# Side chains at the interface: a minibinder for holo-[acyl-carrier-protein] synthase

The target is holo-[acyl-carrier-protein] synthase from Mycoplasmatota: MLGVDLTDIRRFKEYSETLLIKFLHPIEIEQFKKVSIIKRADFLATRWAIKEAIFKADNQYYSFNQINITKDEVGRYVFKDFEISTSNEGRYIIAVVFKR

The starting design is a minibinder of 85 residues: SLRRFILQQMALVIREAKKEIRQDLHVAVGGDPDDNVDDETGKQEDELADALSPEARAAVFPDIKPKVQAIGEQAYRRIEAYAAQ

The predicted pose of the binder on its target:
Amino acid sequence: MLGVDLTDIRRFKEYSETLLIKFLHPIEIEQFKKVSIIKRADFLATRWAIKEAIFKADNQYYSFNQINITKDEVGRYVFKDFEISTSNEGRYIIAVVFKR
Amino acid sequence: SLRRFILQQMALVIREAKKEIRQDLHVAVGGDPDDNVDDETGKQEDELADALSPEARAAVFPDIKPKVQAIGEQAYRRIEAYAAQ
């Protein structure tokens, strides 16, 4: 099943700690703490877009803070058996996923 | 192979979504809808859009979401057809 999401990066310029706890996995929160201030909106928007696309491809993944998105050795996003691709265009992030 | 075809379709979704984003923005800033928008023009127009009011930005964003969703649906149908061969 294929899911696609379009997310506006500027939506994540400001965020609450409550929002982070609701949509990031605890491991991702630790990663977020290491991200430079100028890249934090991109980090959050990218993970939101991926998780929205995952939910659209498979509705069982409705609790975003239970989804730990990792990276493989070449920097590709990984979660379970999903194929995941992202790209930026202007202020938007596009995420597409396919569940095998 | 099926996996390679899936990866190709996902890349196509990305490329087509980017074209739609550039095209919608181009029209929103007063451009001709028949123009071909290259990467440099799209970047310049995106910078102009950052100066737009929240209402103008919202008008651009709502138009693009259904188009991107449709692109994804068509890619999925192509994957299904390929897998059924």

The site lies mostly on target strands. Binder helix 1 runs along the target stretch from Glu83 to Phe98, helix 2 sits by target Arg10 and the Gly90–Arg91 loop, and helix 3 covers target Met1, Leu2, Val4 and Leu6.

All structures and binding effects described here are predicted, and none is measured. Each trial makes substitutions in the binder and is compared with the best design so far. They carry forward only if the variant improves on it.

## 1. Ile21→Leu and Tyr76→Ser

The predicted effect of Ile21→Leu with Tyr76→Ser is probably a wash. Leu21 keeps isoleucine's contacts with target Leu6, Glu89 and Tyr92 but misses Ile94. Ser76 trades the ring's packing against target Met1, Leu2 and Phe98 for a hydrogen bond to the Leu2 backbone, which may offset the lost surface. The starting design stays.

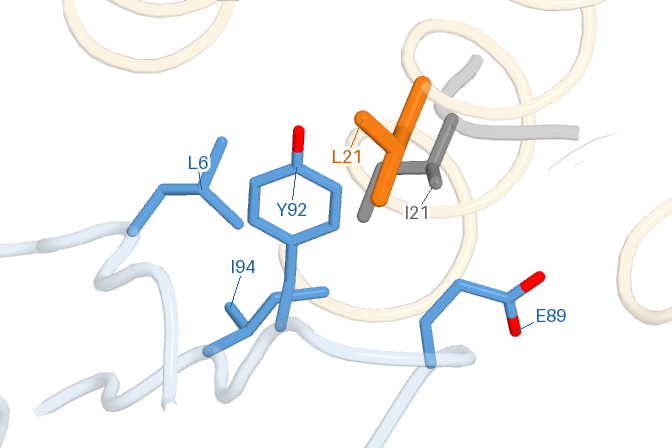
Ile21→Leu is shown with the old side chain gray, the new one orange, and target Leu6, Glu89, Tyr92 and Ile94 blue. The close-ups each come from a single predicted structure, whose polar contacts are dashed; a bond that most other predictions lack is treated as absent in the text.

## 2. Arg3→Gln and Leu7→Asp

The variant with Arg3→Gln and Leu7→Asp is expected to bind about as tightly as the starting design. Both helix 1 positions face target Glu83. Gln3 replaces a salt bridge with a hydrogen bond, and Asp7 puts a like charge where leucine packed. Tolerance of both suggests that this edge contributes little.

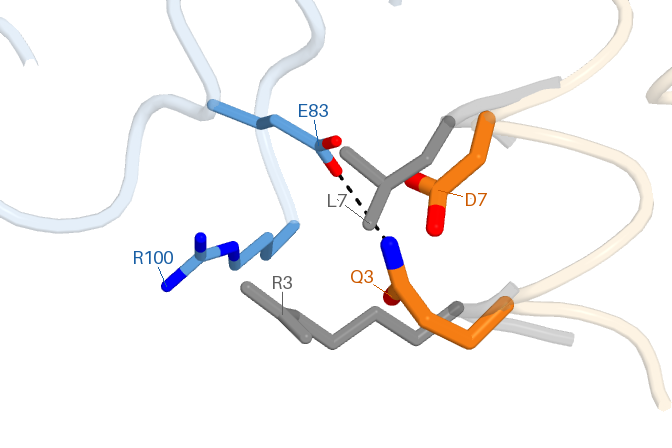
Arg3→Gln and Leu7→Asp are shown with target Glu83 and Arg100.

## 3. Ile64→Leu and Tyr76→Gln

Consider Ile64→Leu with Tyr76→Gln: predicted affinity rises. In helix 3, Leu64 still meets target Leu6 and now reaches Tyr92. Gln76 gives up target Phe98 but stays against Met1 and Leu2, adding a hydrogen bond to the Leu2 backbone. Glutamine is long enough to pack while its amide bonds, which may suit a strand edge. Binder Phe61 also gains target Thr7 and Asp8. The credit cannot be divided, and both substitutions carry forward.

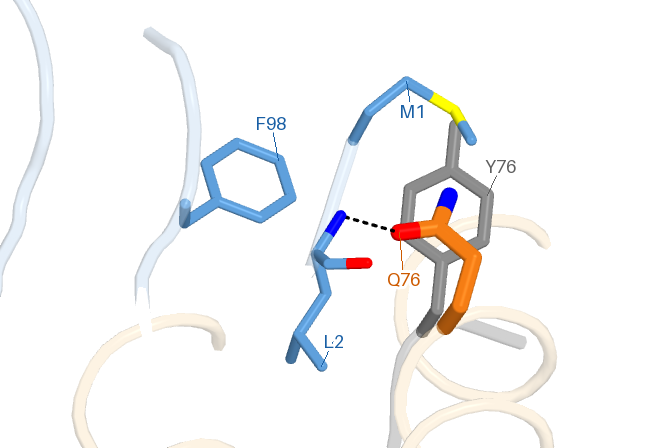
Tyr76→Gln is shown with target Met1, Leu2 and Phe98.

## 4. Ile14→Arg, Asp50→Glu and Leu64→Ala

The computed outcome of Ile14→Arg, Asp50→Glu and Leu64→Ala is a loss of binding. Arg14 preserves isoleucine's packing and adds hydrogen bonds to target Ser85 and Ser87, while binder Lys18 loses its own bond to that Ser87. Glu50 keeps the salt bridge to target Arg10 but not Arg91, and Ala64 only grazes target Leu6. The new bonds may not repay the lost charge pairing and nonpolar cover.

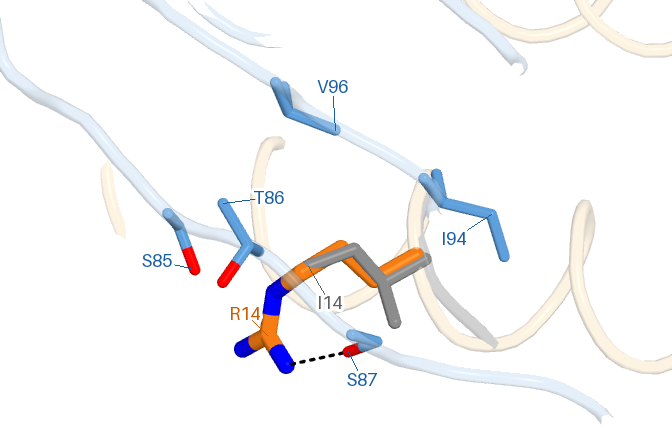
Ile14→Arg is shown with target Ser85, Thr86, Ser87, Ile94 and Val96.

## 5. Asn36→Asp, Asp39→Gly and Phe61→Met

Next to the best design so far, the variant with Asn36→Asp, Asp39→Gly and Phe61→Met is predicted to bind equally well. Binder loop positions 36 and 39 make no lasting target contact in either form. Met61 covers target Leu6, Thr7 and Tyr92 as the ring did, though it misses Asp8. A long, flexible hydrophobe appears to be a fair substitute.

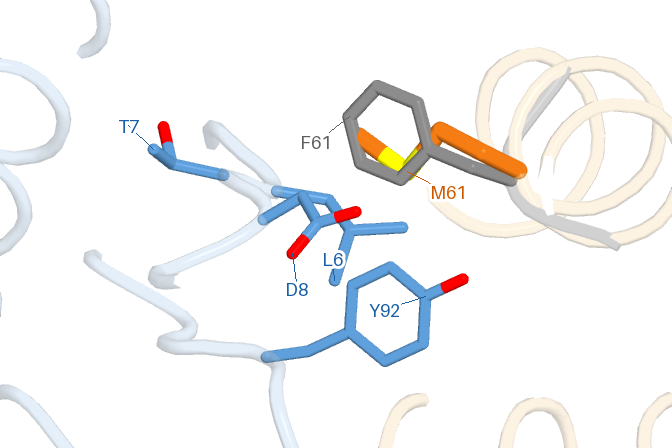
Phe61→Met is shown with target Leu6, Thr7, Asp8 and Tyr92.

## 6. Ile21→Gln, Arg22→Ile and Phe61→Ser

In the prediction, Ile21→Gln, Arg22→Ile and Phe61→Ser look like a large step backward. The variant cannot be placed reliably on the target, so only the old contacts offer clues. Binder Ile21 and Phe61 both cover target Leu6 and Tyr92, and binder Arg22 pairs with target Glu89. Making that cover polar while removing the salt bridge plausibly undermines the site.

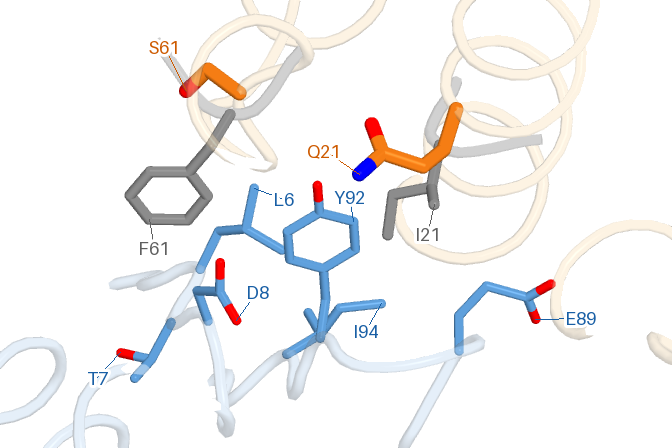
Ile21→Gln and Phe61→Ser are laid onto the earlier design's pose, with target Leu6, Thr7, Asp8, Glu89, Tyr92 and Ile94.

## 7. Ile6→Thr and Ala75→Leu

Ile6→Thr with Ala75→Leu brings a large predicted impairment. Binder Thr6 still rests on target Phe98. Leu75 loses alanine's faint touch on target Leu2, and binder Val68 comes off target Val4. These modest changes do not explain so large a drop. The bulkier leucine might disturb the seating of helix 3, but it is not tested alone.

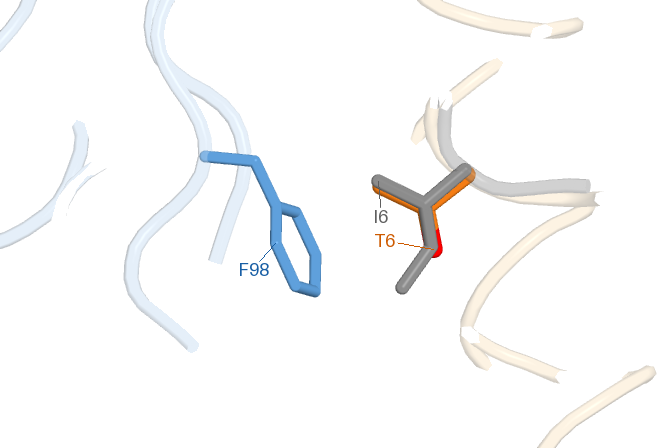
Ile6→Thr is shown with target Phe98.

## 8. Ile14→Ala and Ile21→Asn

The variant with Ile14→Ala and Ile21→Asn is expected to bind far less tightly than the best design so far. No dependable bound arrangement emerges. Before the change, binder Ile14 spans target Ser85 to Ser87 and Val96, while binder Ile21 sits among target Leu6, Glu89, Tyr92 and Ile94. Shrinking one and making the other polar probably strips helix 1 of much of its hydrophobic grip.

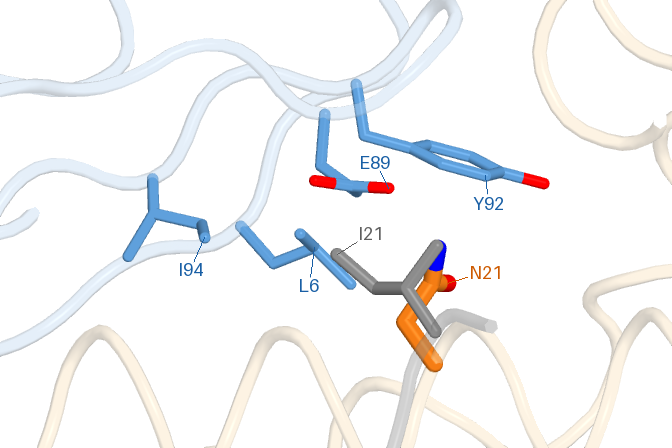
Ile21→Asn is laid onto the earlier design's pose, with target Leu6, Glu89, Tyr92 and Ile94.

## 9. Lys18→Glu and Gly72→Trp

Take Lys18→Glu with Gly72→Trp: modelled affinity falls sharply. Glu18 retains the hydrogen bond to target Ser87 but brings a negative charge beside Glu89. Where glycine hardly reached, Trp72 lies against target Leu2, Gly3 and Val4 and bonds to the Leu2 backbone. Yet binder Phe61 loses target Thr7 and Asp8, and binder Val68 loses target Leu6. Repulsion, a ring that wedges helix 3 away, or both could be responsible.

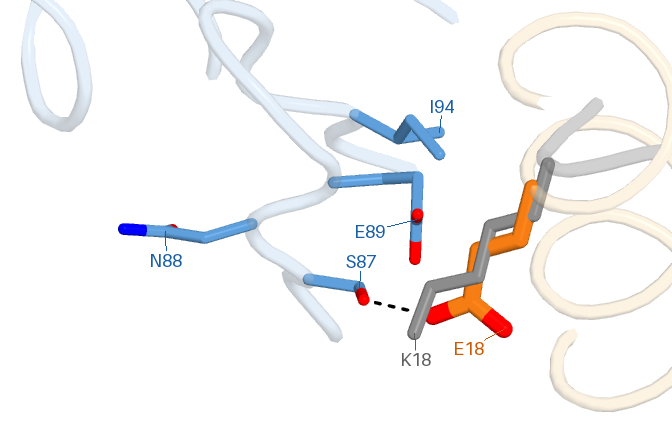
Lys18→Glu is shown with target Ser87, Asn88, Glu89 and Ile94.

## 10. Ile21→Asp and Ile79→Trp

The predicted outcome of Ile21→Asp with Ile79→Trp is a heavy loss, with no trustworthy model of the complex. Aspartate would place a charge against target Leu6 and Ile94 and near acidic Glu89, where shedding its water should be costly. Tryptophan may also be too large for the space binder Ile79 fills beside target Phe98.

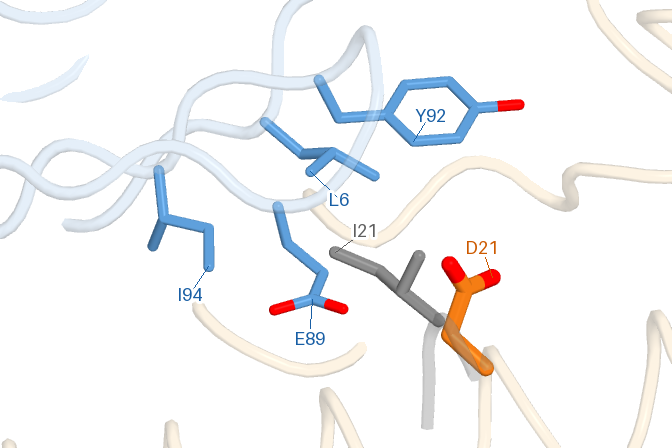
Ile21→Asp is laid onto the earlier design's pose, with target Leu6, Glu89, Tyr92 and Ile94.

## 11. Glu16→Leu, Glu40→Ile and Pro62→Ala

Next to the best design so far, the variant with Glu16→Leu, Glu40→Ile and Pro62→Ala is predicted to bind far better. None of these positions holds a stable target contact before or after. Elsewhere, binder Glu45 moves against target Glu89 and binder Asp46 pairs with target Arg10, while binder Arg22, Arg57 and Leu64 lose some packing.

The contacts do not account for the gain. Replacing proline may steady helix 3, and removing the glutamates may help the binder's own fold, but these are inferences. All three substitutions carry forward.

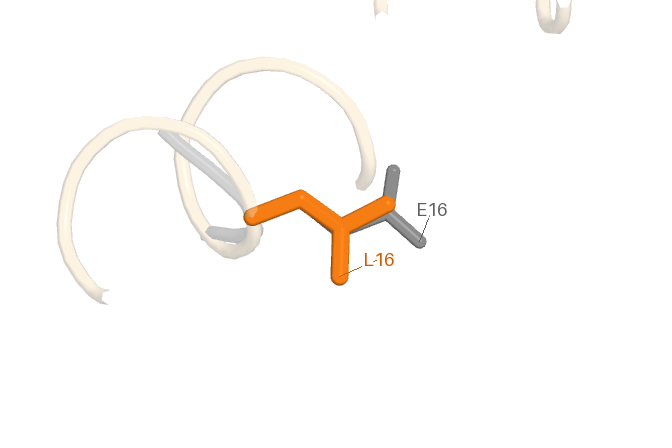
Glu16→Leu is shown, with no target residue near enough to draw.

## 12. Ile6→Glu and Glu45→Val

As modelled, Ile6→Glu with Glu45→Val looks like an improvement. Binder Glu6 stays against target Phe98 and adds a salt bridge to Arg100. In helix 2, Val45 removes a like charge beside target Glu89 and packs against both that residue and Tyr92. Binder Met10, Val13 and Lys18 also gain contacts. Better charge matching at either position could explain the result, and both substitutions carry forward.

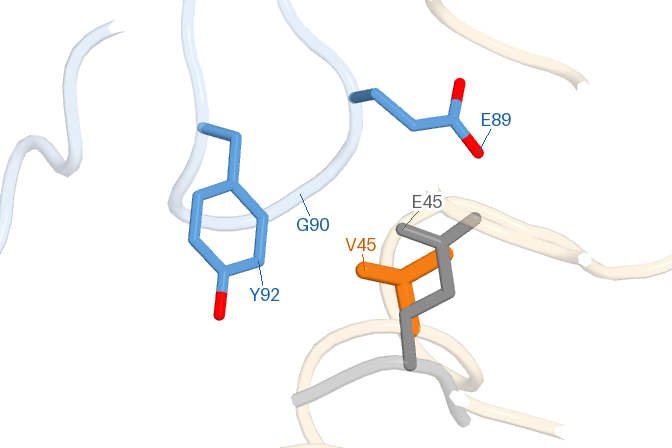
Glu45→Val is shown with target Glu89, Gly90 and Tyr92.

## 13. Glu6→Trp and Gln76→Val

Glu6→Trp with Gln76→Val is a probable wash for predicted binding. Trp6 gives up the salt bridge but spreads over target Glu83, Phe98 and Arg100. Val76 touches target Leu2 without glutamine's hydrogen bond, and binder Ile79 and Glu80 take over the contact with target Met1. Added packing may balance the lost polar interactions.

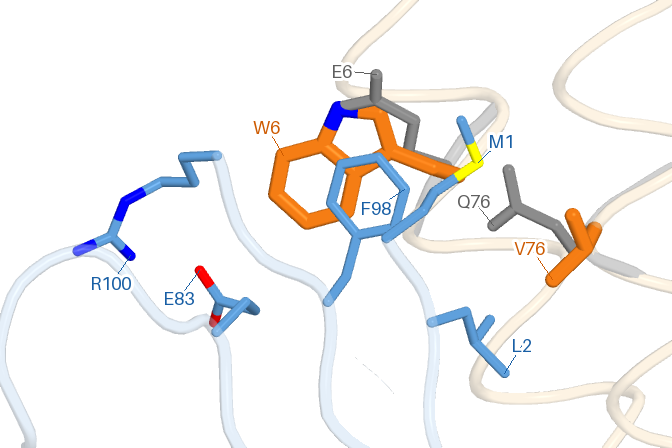
Glu6→Trp and Gln76→Val are shown with target Met1, Leu2, Glu83, Phe98 and Arg100.

## 14. Val27→Glu, Phe61→Met and Gln69→Asp

The variant with Val27→Glu, Phe61→Met and Gln69→Asp is expected to bind about as tightly as the best design so far. Binder position 27 has no persistent target contact either way. Met61 keeps target Leu6, Asp8 and Tyr92 but drops Thr7. Asp69 exchanges a hydrogen bond to the target Val4 backbone for a salt bridge with Lys56, possibly an even trade.

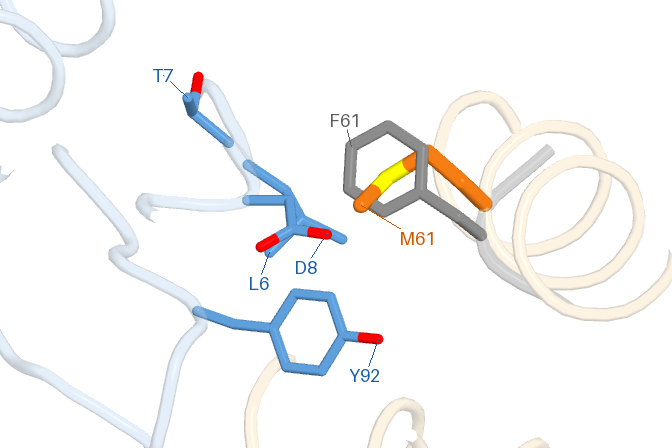
Phe61→Met is shown with target Leu6, Thr7, Asp8 and Tyr92.

## 15. Lys65→Tyr and Gln76→Ala

Consider Lys65→Tyr with Gln76→Ala: computed affinity is essentially unchanged. Binder Lys65 pairs with target Asp5 and bonds to the Leu6 backbone. Tyrosine instead hydrogen bonds to target Asp5 and Lys56 and leans on Leu6. Ala76 loses glutamine's backbone bond and scarcely reaches target Leu2, so that bond seems dispensable here.

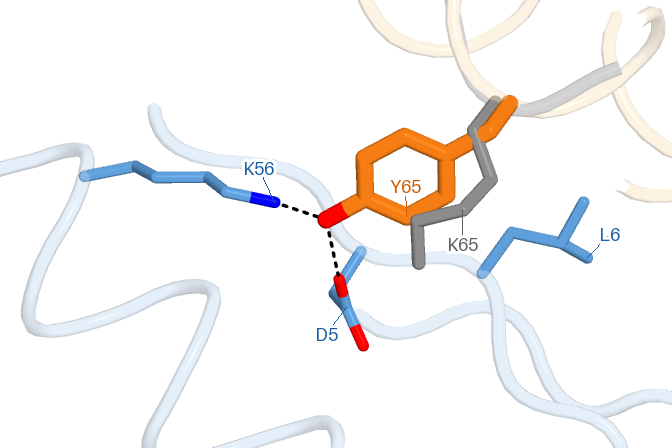
Lys65→Tyr is shown with target Asp5, Leu6 and Lys56.

## 16. Glu6→Val and Phe61→Met

The predicted outcome of Glu6→Val with Phe61→Met is no real change. Binder Val6 keeps target Phe98 but cannot pair with Arg100, and binder Met61 again covers target Leu6, Asp8 and Tyr92. Binder Lys65 also loses its salt bridge to target Asp5. These charge pairs may be worth little, as is common where water competes for them.

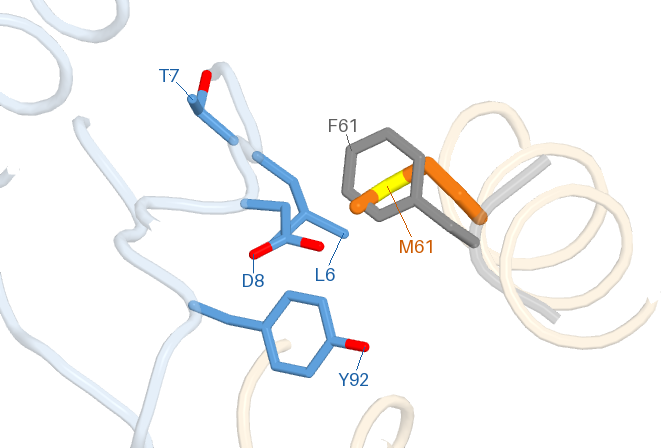
Phe61→Met is shown with target Leu6, Thr7, Asp8 and Tyr92.

## 17. Arg3→Glu and Asp46→Glu

Next to the best design so far, the variant with Arg3→Glu and Asp46→Glu is modelled to bind equally well. Binder Glu3 loses the salt bridge to target Glu83 but also relieves a like charge near Arg100. Binder Glu46 keeps the bond to the target Arg91 backbone, leaves Gly90 and pairs with Arg10. Gains and losses appear to cancel.

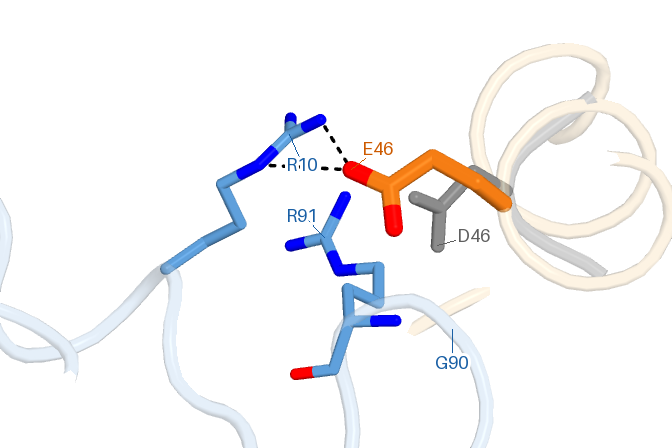
Asp46→Glu is shown with target Arg10, Gly90 and Arg91.

## 18. Arg57→Pro and Phe61→Ile

In the prediction, Arg57→Pro with Phe61→Ile looks like a major step backward, and the binder's placement becomes uncertain. Removing binder Arg57 should relieve repulsion from target Arg91, but proline lacks a backbone amide hydrogen and may distort helix 3. Isoleucine, branched close to the backbone, may also fail to cover target Leu6 and Tyr92 as phenylalanine and methionine do. The two effects cannot be separated.

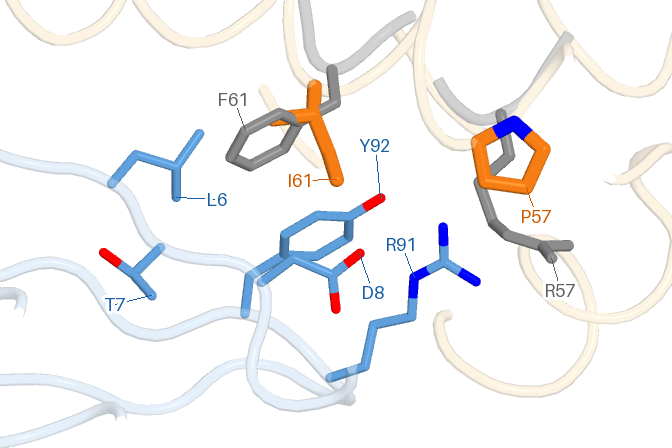
Phe61→Ile and Arg57→Pro are laid onto the earlier design's pose, with target Leu6, Thr7, Asp8, Arg91 and Tyr92.

## 19. Asp50→Gly and Leu64→Arg

Asp50→Gly with Leu64→Arg brings a severe predicted impairment. Gly50 abandons the salt bridges to target Arg10 and Arg91 and may loosen helix 2, while binder Arg57 shifts toward the like charge of target Arg10. Arg64 only brushes target Leu6, where leucine packed. Lost charge pairing and lost hydrophobic contact could each contribute.

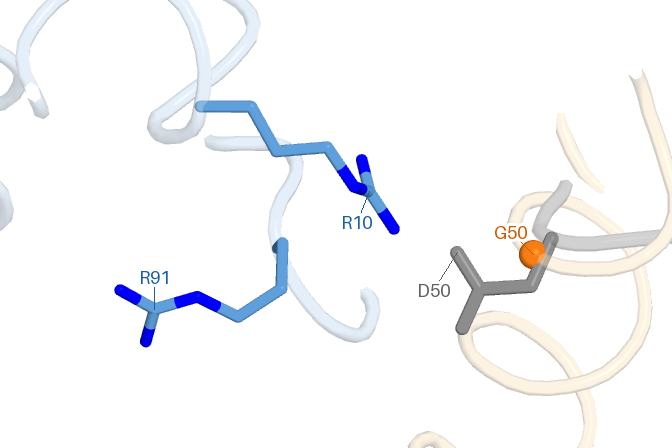
Asp50→Gly is shown with target Arg10 and Arg91.

## What the predictions favor

The best design overall is the variant from trial 12: SLRRFELQQMALVIRLAKKEIRQDLHVAVGGDPDDNVDDITGKQVDELADALSPEARAAVFADLKPKVQAIGEQAQRRIEAYAAQ

It carries Ile6→Glu, Glu16→Leu, Glu40→Ile, Glu45→Val, Pro62→Ala, Ile64→Leu and Tyr76→Gln. Its interface is modelled with confidence, and its predicted binding is far better than that of the starting design.

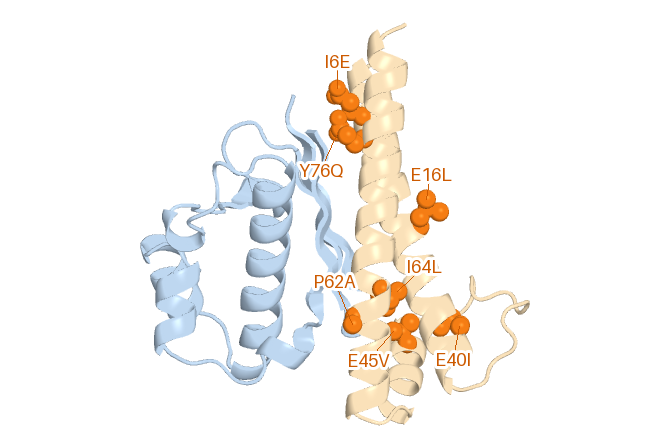
The whole final complex shows the target in pale blue, the binder in pale orange, and side chains that differ from the start as orange spheres.

The predictions favor nonpolar cover over the target's strands. Binder Met10, Val13 and Ile14 gather around target Val96, while binder Ile21, Phe61 and Leu64 converge on target Leu6. Position 21 accepts isoleucine or leucine, position 61 phenylalanine or methionine, and position 64 fares best in designs with leucine.

Around this core, they favor matched charges: binder Lys18 and Arg22 beside target Glu89, a neutral residue at binder position 45, and binder Asp50 facing target Arg10 and Arg91. Binder positions 3, 6, 65, 69 and 76 allow more variety. Away from the interface, binder Leu16, Ile40 and Ala62 are strongly favored as a set.

The predictions disfavor variants with a polar residue at binder position 21, serine or isoleucine at 61, alanine or arginine at 14 or 64, an acid at 18, or a replacement for Asp50. Those with added bulk at 72, 75 or 79, or proline at 57, also fare poorly. Each of these changes comes paired with others, so the best supported advice is the one that recurs most: keep position 21 hydrophobic and target Leu6 covered.